An exposed strand edge and a partly hydrophobic helical face make different chemical demands: the first offers backbone hydrogen bonds, while the second offers nonpolar surface interspersed with polar and charged groups. The two lay side by side at the site examined here, on a histidine kinase/HSP90-like ATPase domain-containing protein from a Flavobacteriales bacterium. Binding was never measured, and all structures and effects described came from a structure prediction model.

Target sequence: MTDPNSNLIRYEGLLTSEVRVQLADLLMAIALTNLGSRGDLKKLFGVAVELLDNAQRYCSAGSVSFQWRIQGSELVIEISNLADKADADRLLAIVSSIQSMTAEQIAEAFKQQLQDPAFGEKGGAGLGMLQIARKVGNRITAAVSPESDGAYRCTSQVTTQLRA

Starting design, an 89-residue minibinder: MIEISFDSAKFELSSDGSRSIVFKDKDGEDIRLYRDENADGGVTLTFESDKIKLSVTVPSPKNADIVIAVFLRFAAKFLRARSAARKKR

The binder's fifth strand initially paired with the target strand carrying L8, R10 and E12, and its first helix lay against the target helix bearing Q22, L26 and T33. Each round mutated the current lead, at first the starting design, and was judged against it.

Round 1 combined K53V and V58A in the binder's pairing strand. K53 had shared backbone hydrogen bonds with the target's E12, whereas V58 had no lasting contact. With these mutations, the binder was predicted to bind more avidly, and the variant became the current lead. V53 kept the same pairing and A58 stayed clear of the target, so the contacts did not explain the gain.

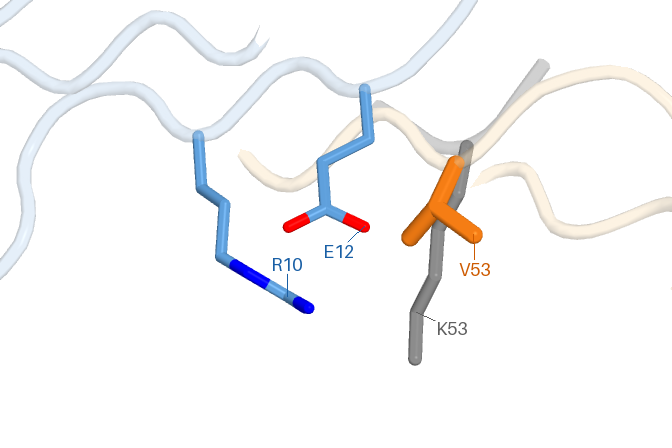
K53V near the target's R10 and E12, with the old side chain gray, the new one orange and target residues blue. Only one of the repeated predictions is pictured each time, with dashes for its possible hydrogen bonds; the description keeps to bonds found in a majority of the models.

Round 2 introduced S55Y, N63E and I66V. On the target, S55 had paired with the R10 backbone, N63 had touched T33, and I66 had grazed A29. The bottom line was much poorer predicted binding. Y55 added side-chain contact with R10, and E63 and V66 both met T33, but binder P59 left target L8. No mutation could be singled out.

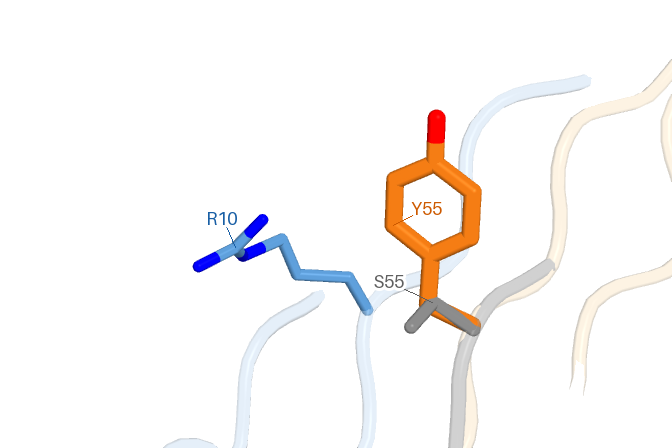
S55Y beside the target's R10.

Round 3 brought T57K, R73L and F74H. T57 had hydrogen-bonded to the backbones of target N7 and L8, R73 had formed a salt bridge with target D25, and F74 had nestled among target Y11, Q22, L23 and L26. When these mutations were modeled, the complex was strongly destabilized. The N7 bond and the salt bridge vanished, and H74 reached only L26 and A29. Any of these losses could have contributed.

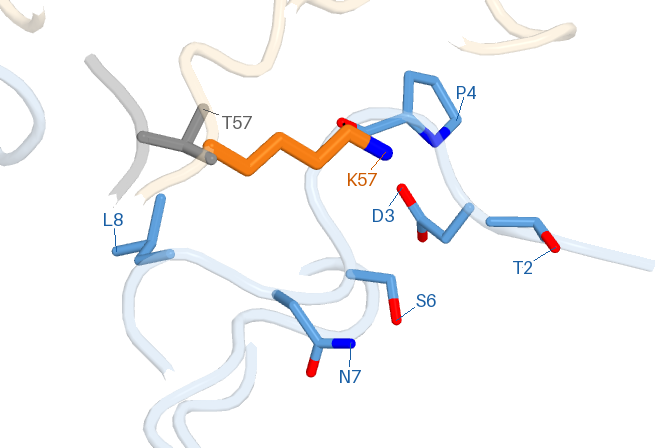
T57K with the target's T2, D3, P4, S6, N7 and L8.

Round 4 tested V53R, F71M and K77H, replacing residues that had respectively paired with the target's E12, brushed its L26 and rested against its Q22. The variant was predicted to be far less able to bind. Each replacement kept its predecessor's contact, and although binder P59 lost target L8, the contacts hardly accounted for so large a decline.

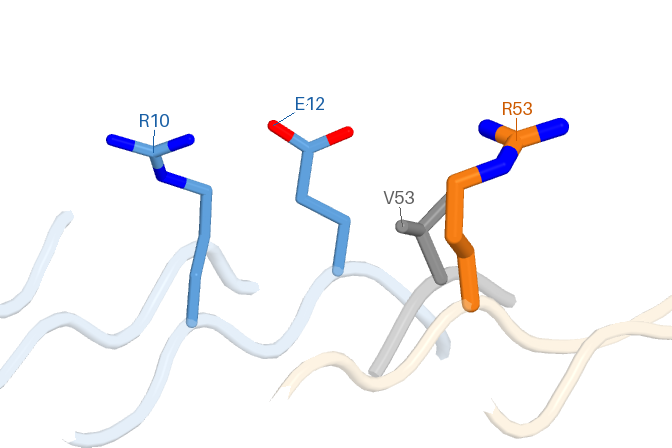
V53R near the target's R10 and E12.

Round 5 joined S55V and N63A with K77H. The old residues had met the target at the R10 backbone, T33 and Q22, respectively. If these mutations were made, binding would be expected to improve, and this design became the current lead. V55 added a backbone hydrogen bond to target N7 and leaned against R10, A63 stayed on T33, and H77 hydrogen-bonded to E18 while retaining Q22. Binder L54 also reached target I9. Valine's preference for strands may have helped, but credit could not be divided, and H77 had also appeared in the much weaker prediction of round 4.

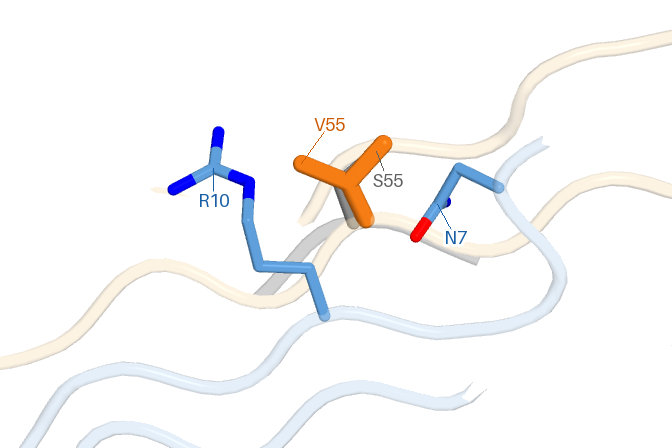
S55V with the target's N7 and R10.

Round 6 paired V55Y with F74T. V55 had engaged the target's N7 and R10, and F74 its Y11, Q22 and L23. With both mutations, the binder was predicted to bind far less avidly. The model could not place it reliably, so no new contacts could be read. Removal of the large hydrophobic ring was a plausible cause, although tyrosine at 55 had now accompanied a steep decline twice.

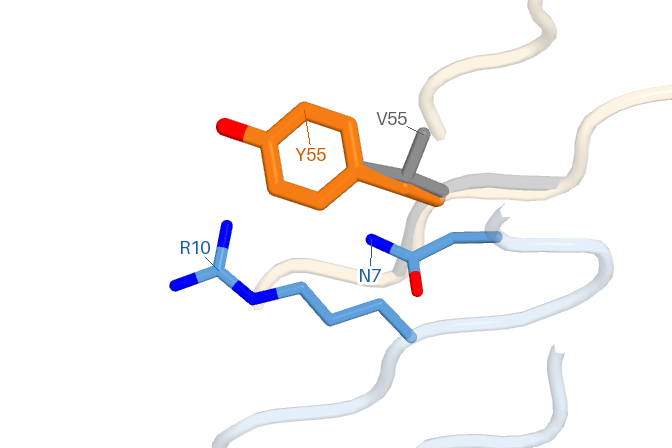
V55Y and the target's N7 and R10.

Round 7 examined F74Y, at the same site among the target's Y11, Q22 and L23, together with K87L, at a position without persistent contact. The computed result was poorer binding. Y74 hydrogen-bonded to target D25 and kept Q22 but left Y11 and L23, while binder L54 and V56 lost target L26. As L87 remained off the interface, the hydroxyl probably drew the ring toward a polar partner at the expense of hydrophobic burial.

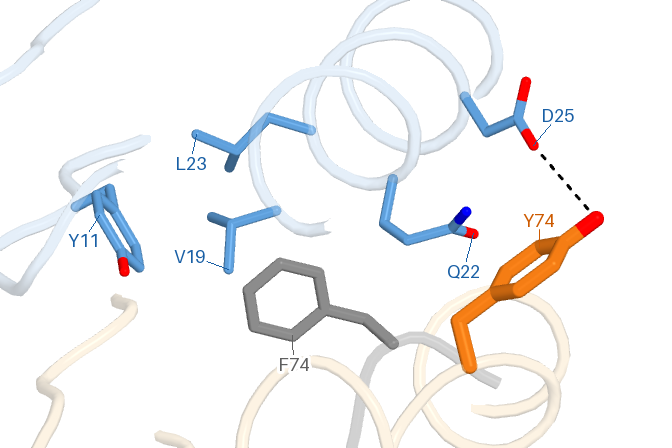
F74Y among the target's Y11, V19, Q22, L23 and D25.

Round 8 made the conservative mutations L54M and V55I. L54 had lain against the target's I9, Y11 and L26, and V55 against its R10. In the model, the complex was destabilized. M54 retained the same partners and I55 the backbone bonds, but the side-chain contact with R10 disappeared and binder F74 lost target L23. Side-chain shape seemed to matter even where hydrophobicity was preserved.

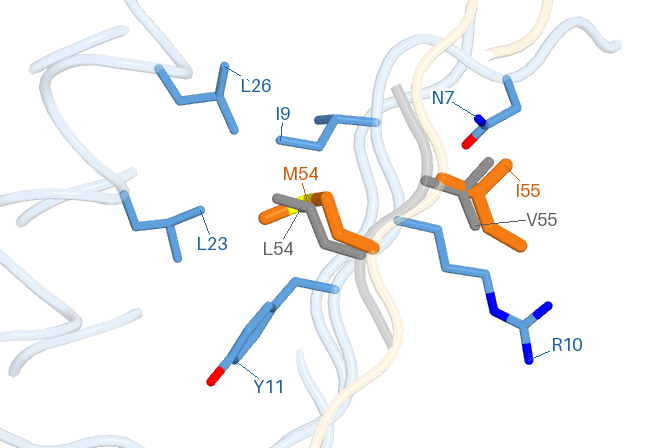
L54M and V55I with the target's N7, I9, R10, Y11, L23 and L26.

Round 9 combined A58V and V67Q. A58 had only skimmed the target's N34, and V67 had sat against its T33. The variant was predicted to be much less able to bind. V58 grazed target I30, while Q67 hydrogen-bonded to the A29 backbone and touched I30 and T33. Binder T57 lost its bond to target N34, and I66 left T33. A longer, polar side chain may have fitted poorly between the helices.

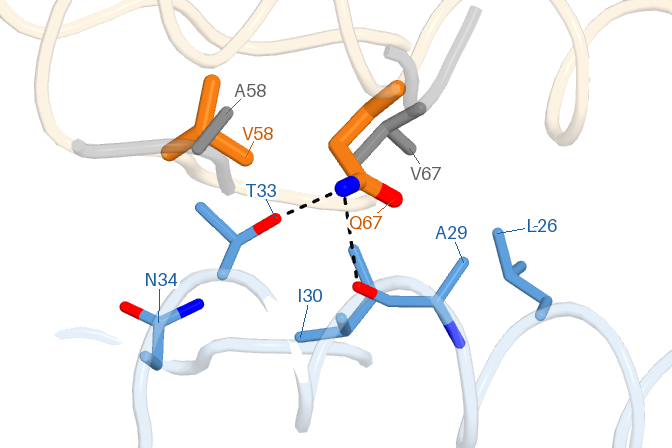
V67Q and A58V with the target's L26, A29, I30, T33 and N34.

Round 10 introduced F71Y and F74P. F71 had been marginally in contact with the target's L26, while F74 had occupied the patch formed by Y11, Q22 and L23. These mutations would be expected to compromise binding severely. Y71 just reached target Q22, and P74 held no contact. Proline both removed the aromatic ring and, lacking an amide hydrogen, probably disturbed the binder's helix.

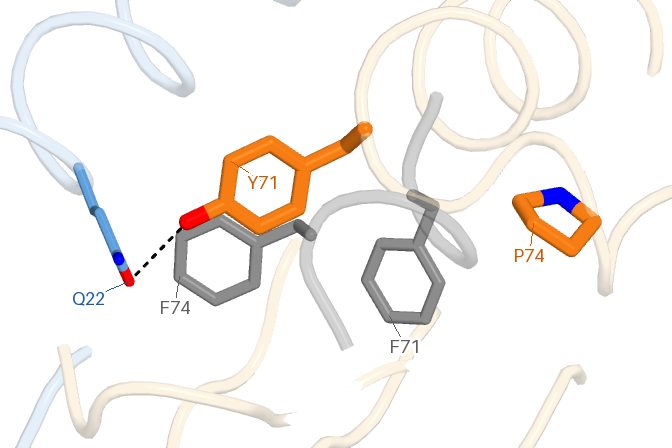
F74P and F71Y near the target's Q22, with the old binder superimposed on the new pose.

Round 11 tested I52D, V55S and P59V. On the target, I52 had covered Y11 and G13, V55 had engaged N7 and R10, and P59 had touched T33 and N34. With this set, the modeled binder bound far less avidly. D52 gained a hydrogen bond to the target's L14 backbone but abandoned Y11, S55 kept only the R10 pairing, and V59 bonded through its backbone to N34 but left T33. The new hydrogen bonds apparently did not repay the lost nonpolar contact.

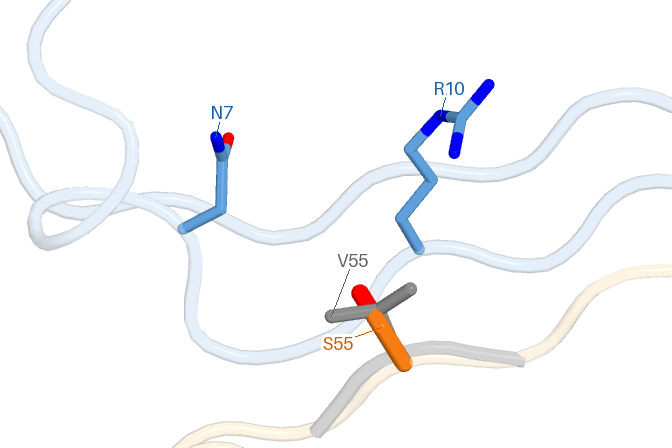
V55S beside the target's N7 and R10.

Round 12 revisited A58V and K87L, where the alanine had skimmed the target's N34 and the lysine had no regular partner. On balance, predicted binding was essentially unaffected, and the current lead was retained. V58 only brushed target T33 and N34, and L87 stayed away. Their tolerance here pointed to F74Y and V67Q as the likelier causes of the declines in rounds 7 and 9.

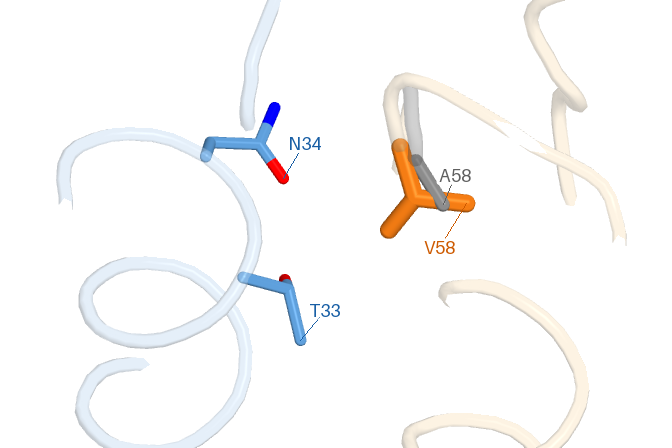
A58V near the target's T33 and N34.

Round 13 paired S5E, in a binder loop away from the interface, with V70E, where valine had contacted the target's D25, L26 and A29. When these were modeled, the complex was stabilized, and the variant became the current lead. E5 made no lasting contact. E70 kept L26 and A29, presumably through its methylene groups, but brought a like charge close to target D25, and binder V56 lost L26. The contacts left this improvement unexplained.

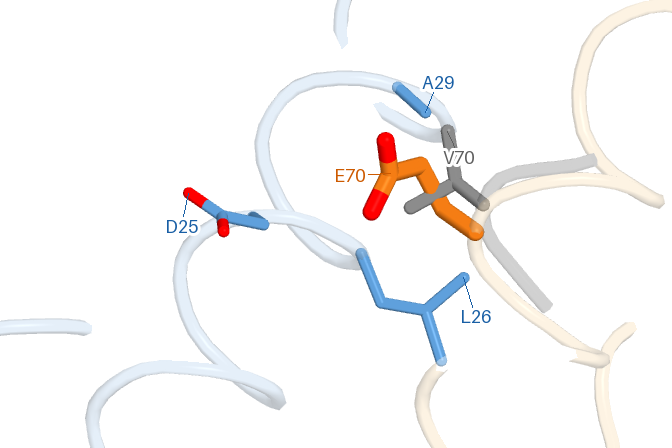
V70E with the target's D25, L26 and A29.

Round 14 brought V53K, L54I and V67I. V53 had paired with the target's E12, L54 had touched its I9, Y11 and L26, and V67 its A29, I30 and T33. The variant was predicted to be less able to bind. K53 preserved the pairing, but I54 lost L26 and I67 lost A29. The binder's V55 side chain also left target R10, and H77 no longer bonded to E18, suggesting a small shift across the interface.

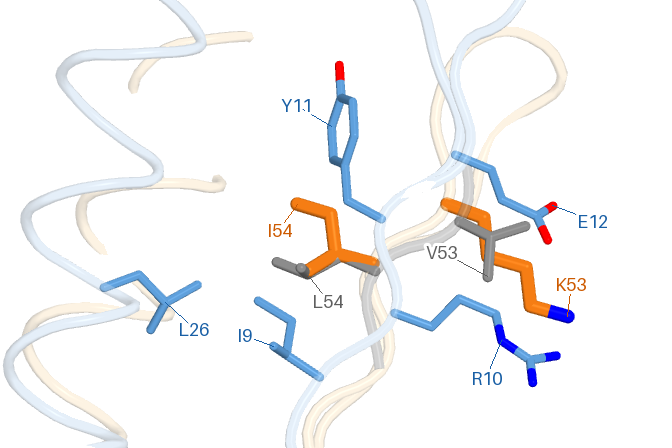
L54I and V53K with the target's I9, R10, Y11, E12 and L26.

Round 15 applied only V53K and L54I, again replacing the partner of target E12 and the leucine against I9, Y11 and L26. This pair would be expected to compromise binding. K53 still paired with E12, but I54 touched only Y11, and the R10 side-chain contact and E18 bond again disappeared. V67I was therefore not needed for the decline. Isoleucine, branching nearer the backbone, may have lacked leucine's reach.

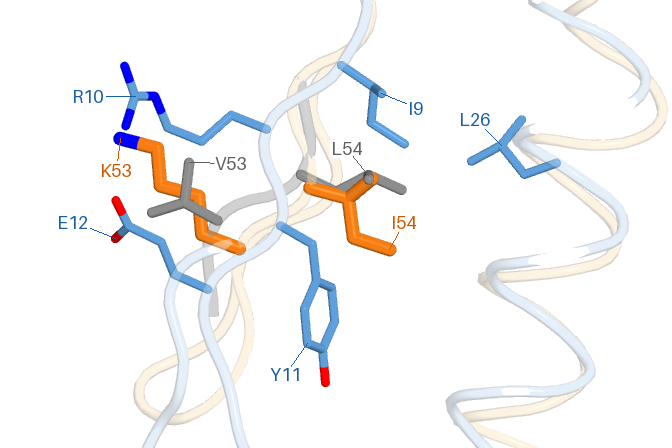
L54I and V53K shown against the target's I9, R10, Y11, E12 and L26.

Round 16 combined V67E and F71Y. V67 had fitted against the target's A29, I30 and T33, and F71 had grazed its L26. With these mutations, the binder was predicted to bind far less avidly. No trustworthy arrangement emerged, leaving the contacts unknown. Burying a carboxylate on that largely nonpolar surface would be costly, though a contribution from Y71 could not be excluded.

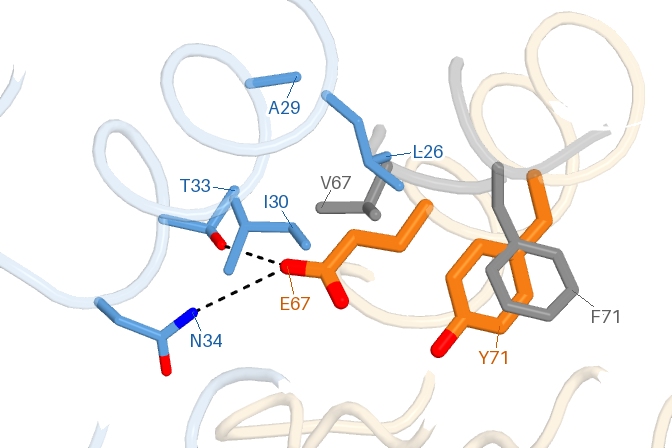
V67E and F71Y with the target's L26, A29, I30, T33 and N34.

Round 17 changed the binder's own D25 through D25N, alongside F78E and A81G. Only F78 had held a steady contact, with the target's V19. The predicted outcome was much poorer binding. E78 scarcely reached V19, N25 and G81 stayed clear, and binder F74 lost target L23. Exchanging a hydrophobic ring for a charge was the likeliest cause, although the other mutations might have affected the fold.

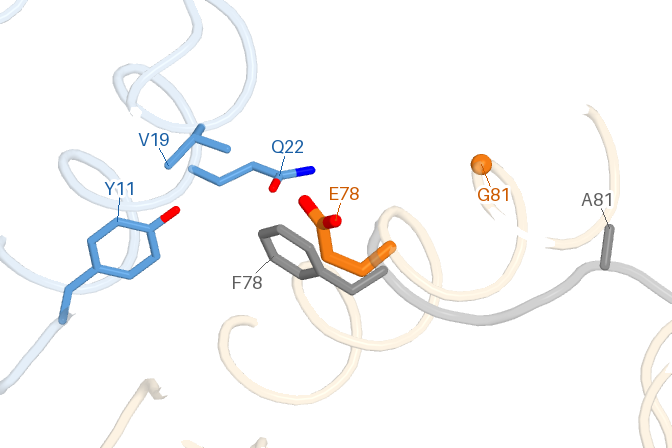
F78E and A81G near the target's Y11, V19 and Q22.

Round 18 tested V53K with V55E. V53 had paired with the target's E12, and V55 had engaged its N7 and R10. In the model, the complex was about as stable as before, and the current lead stood. Both backbone pairings survived, although E55 lost the N7 bond and the R10 side-chain contact and formed no salt bridge. These positions thus appeared to tolerate some charges, making L54I the stronger suspect in rounds 14 and 15.

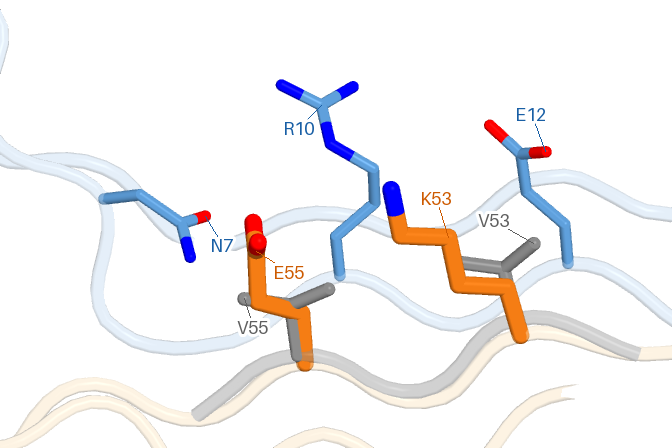
V55E and V53K with the target's N7, R10 and E12.

The best design overall was that of round 13, carrying S5E, K53V, S55V, V58A, N63A, V70E and K77H. Its interface was modeled with confidence, and its predicted binding was far better than that of the starting design.

Final sequence: MIEIEFDSAKFELSSDGSRSIVFKDKDGEDIRLYRDENADGGVTLTFESDKIVLVVTAPSPKAADIVIAEFLRFAAHFLRARSAARKKR

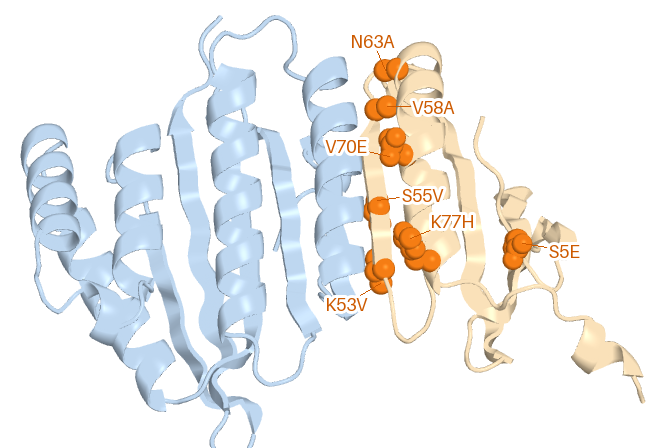
The final complex, with the target pale blue, the binder pale orange and side chains that differ from the start as orange spheres.

For this target, the predictions favored a binder strand whose positions 53, 55 and 57 paired with the backbones of target E12, R10 and L8, with T57 also bonding to N7. Valine served at 53 and 55, and lysine and glutamate there were tolerated together. The intervening side chains were best kept hydrophobic: I52 against target Y11, V56 against I9 and I30, and leucine specifically at 54, bridging I9, Y11 and L26.

On the binder's helix, the predictions favored phenylalanine at 74 among target Y11, V19, Q22 and L23, another at 78 against V19, and compact valine at 67 against A29, I30 and T33, with I66 alongside. Polar residues suited 77, where histidine bonded to target E18, and 70, where glutamate was accepted despite nearby D25. The predictions disfavored replacing F74, even with tyrosine, and placing polar or charged groups at 52, 67 or 78. Tyrosine at 55 and substitutions at 71 appeared only in much weaker predictions, though never alone. Throughout, a new hydrogen bond did not appear to compensate for lost hydrophobic fit.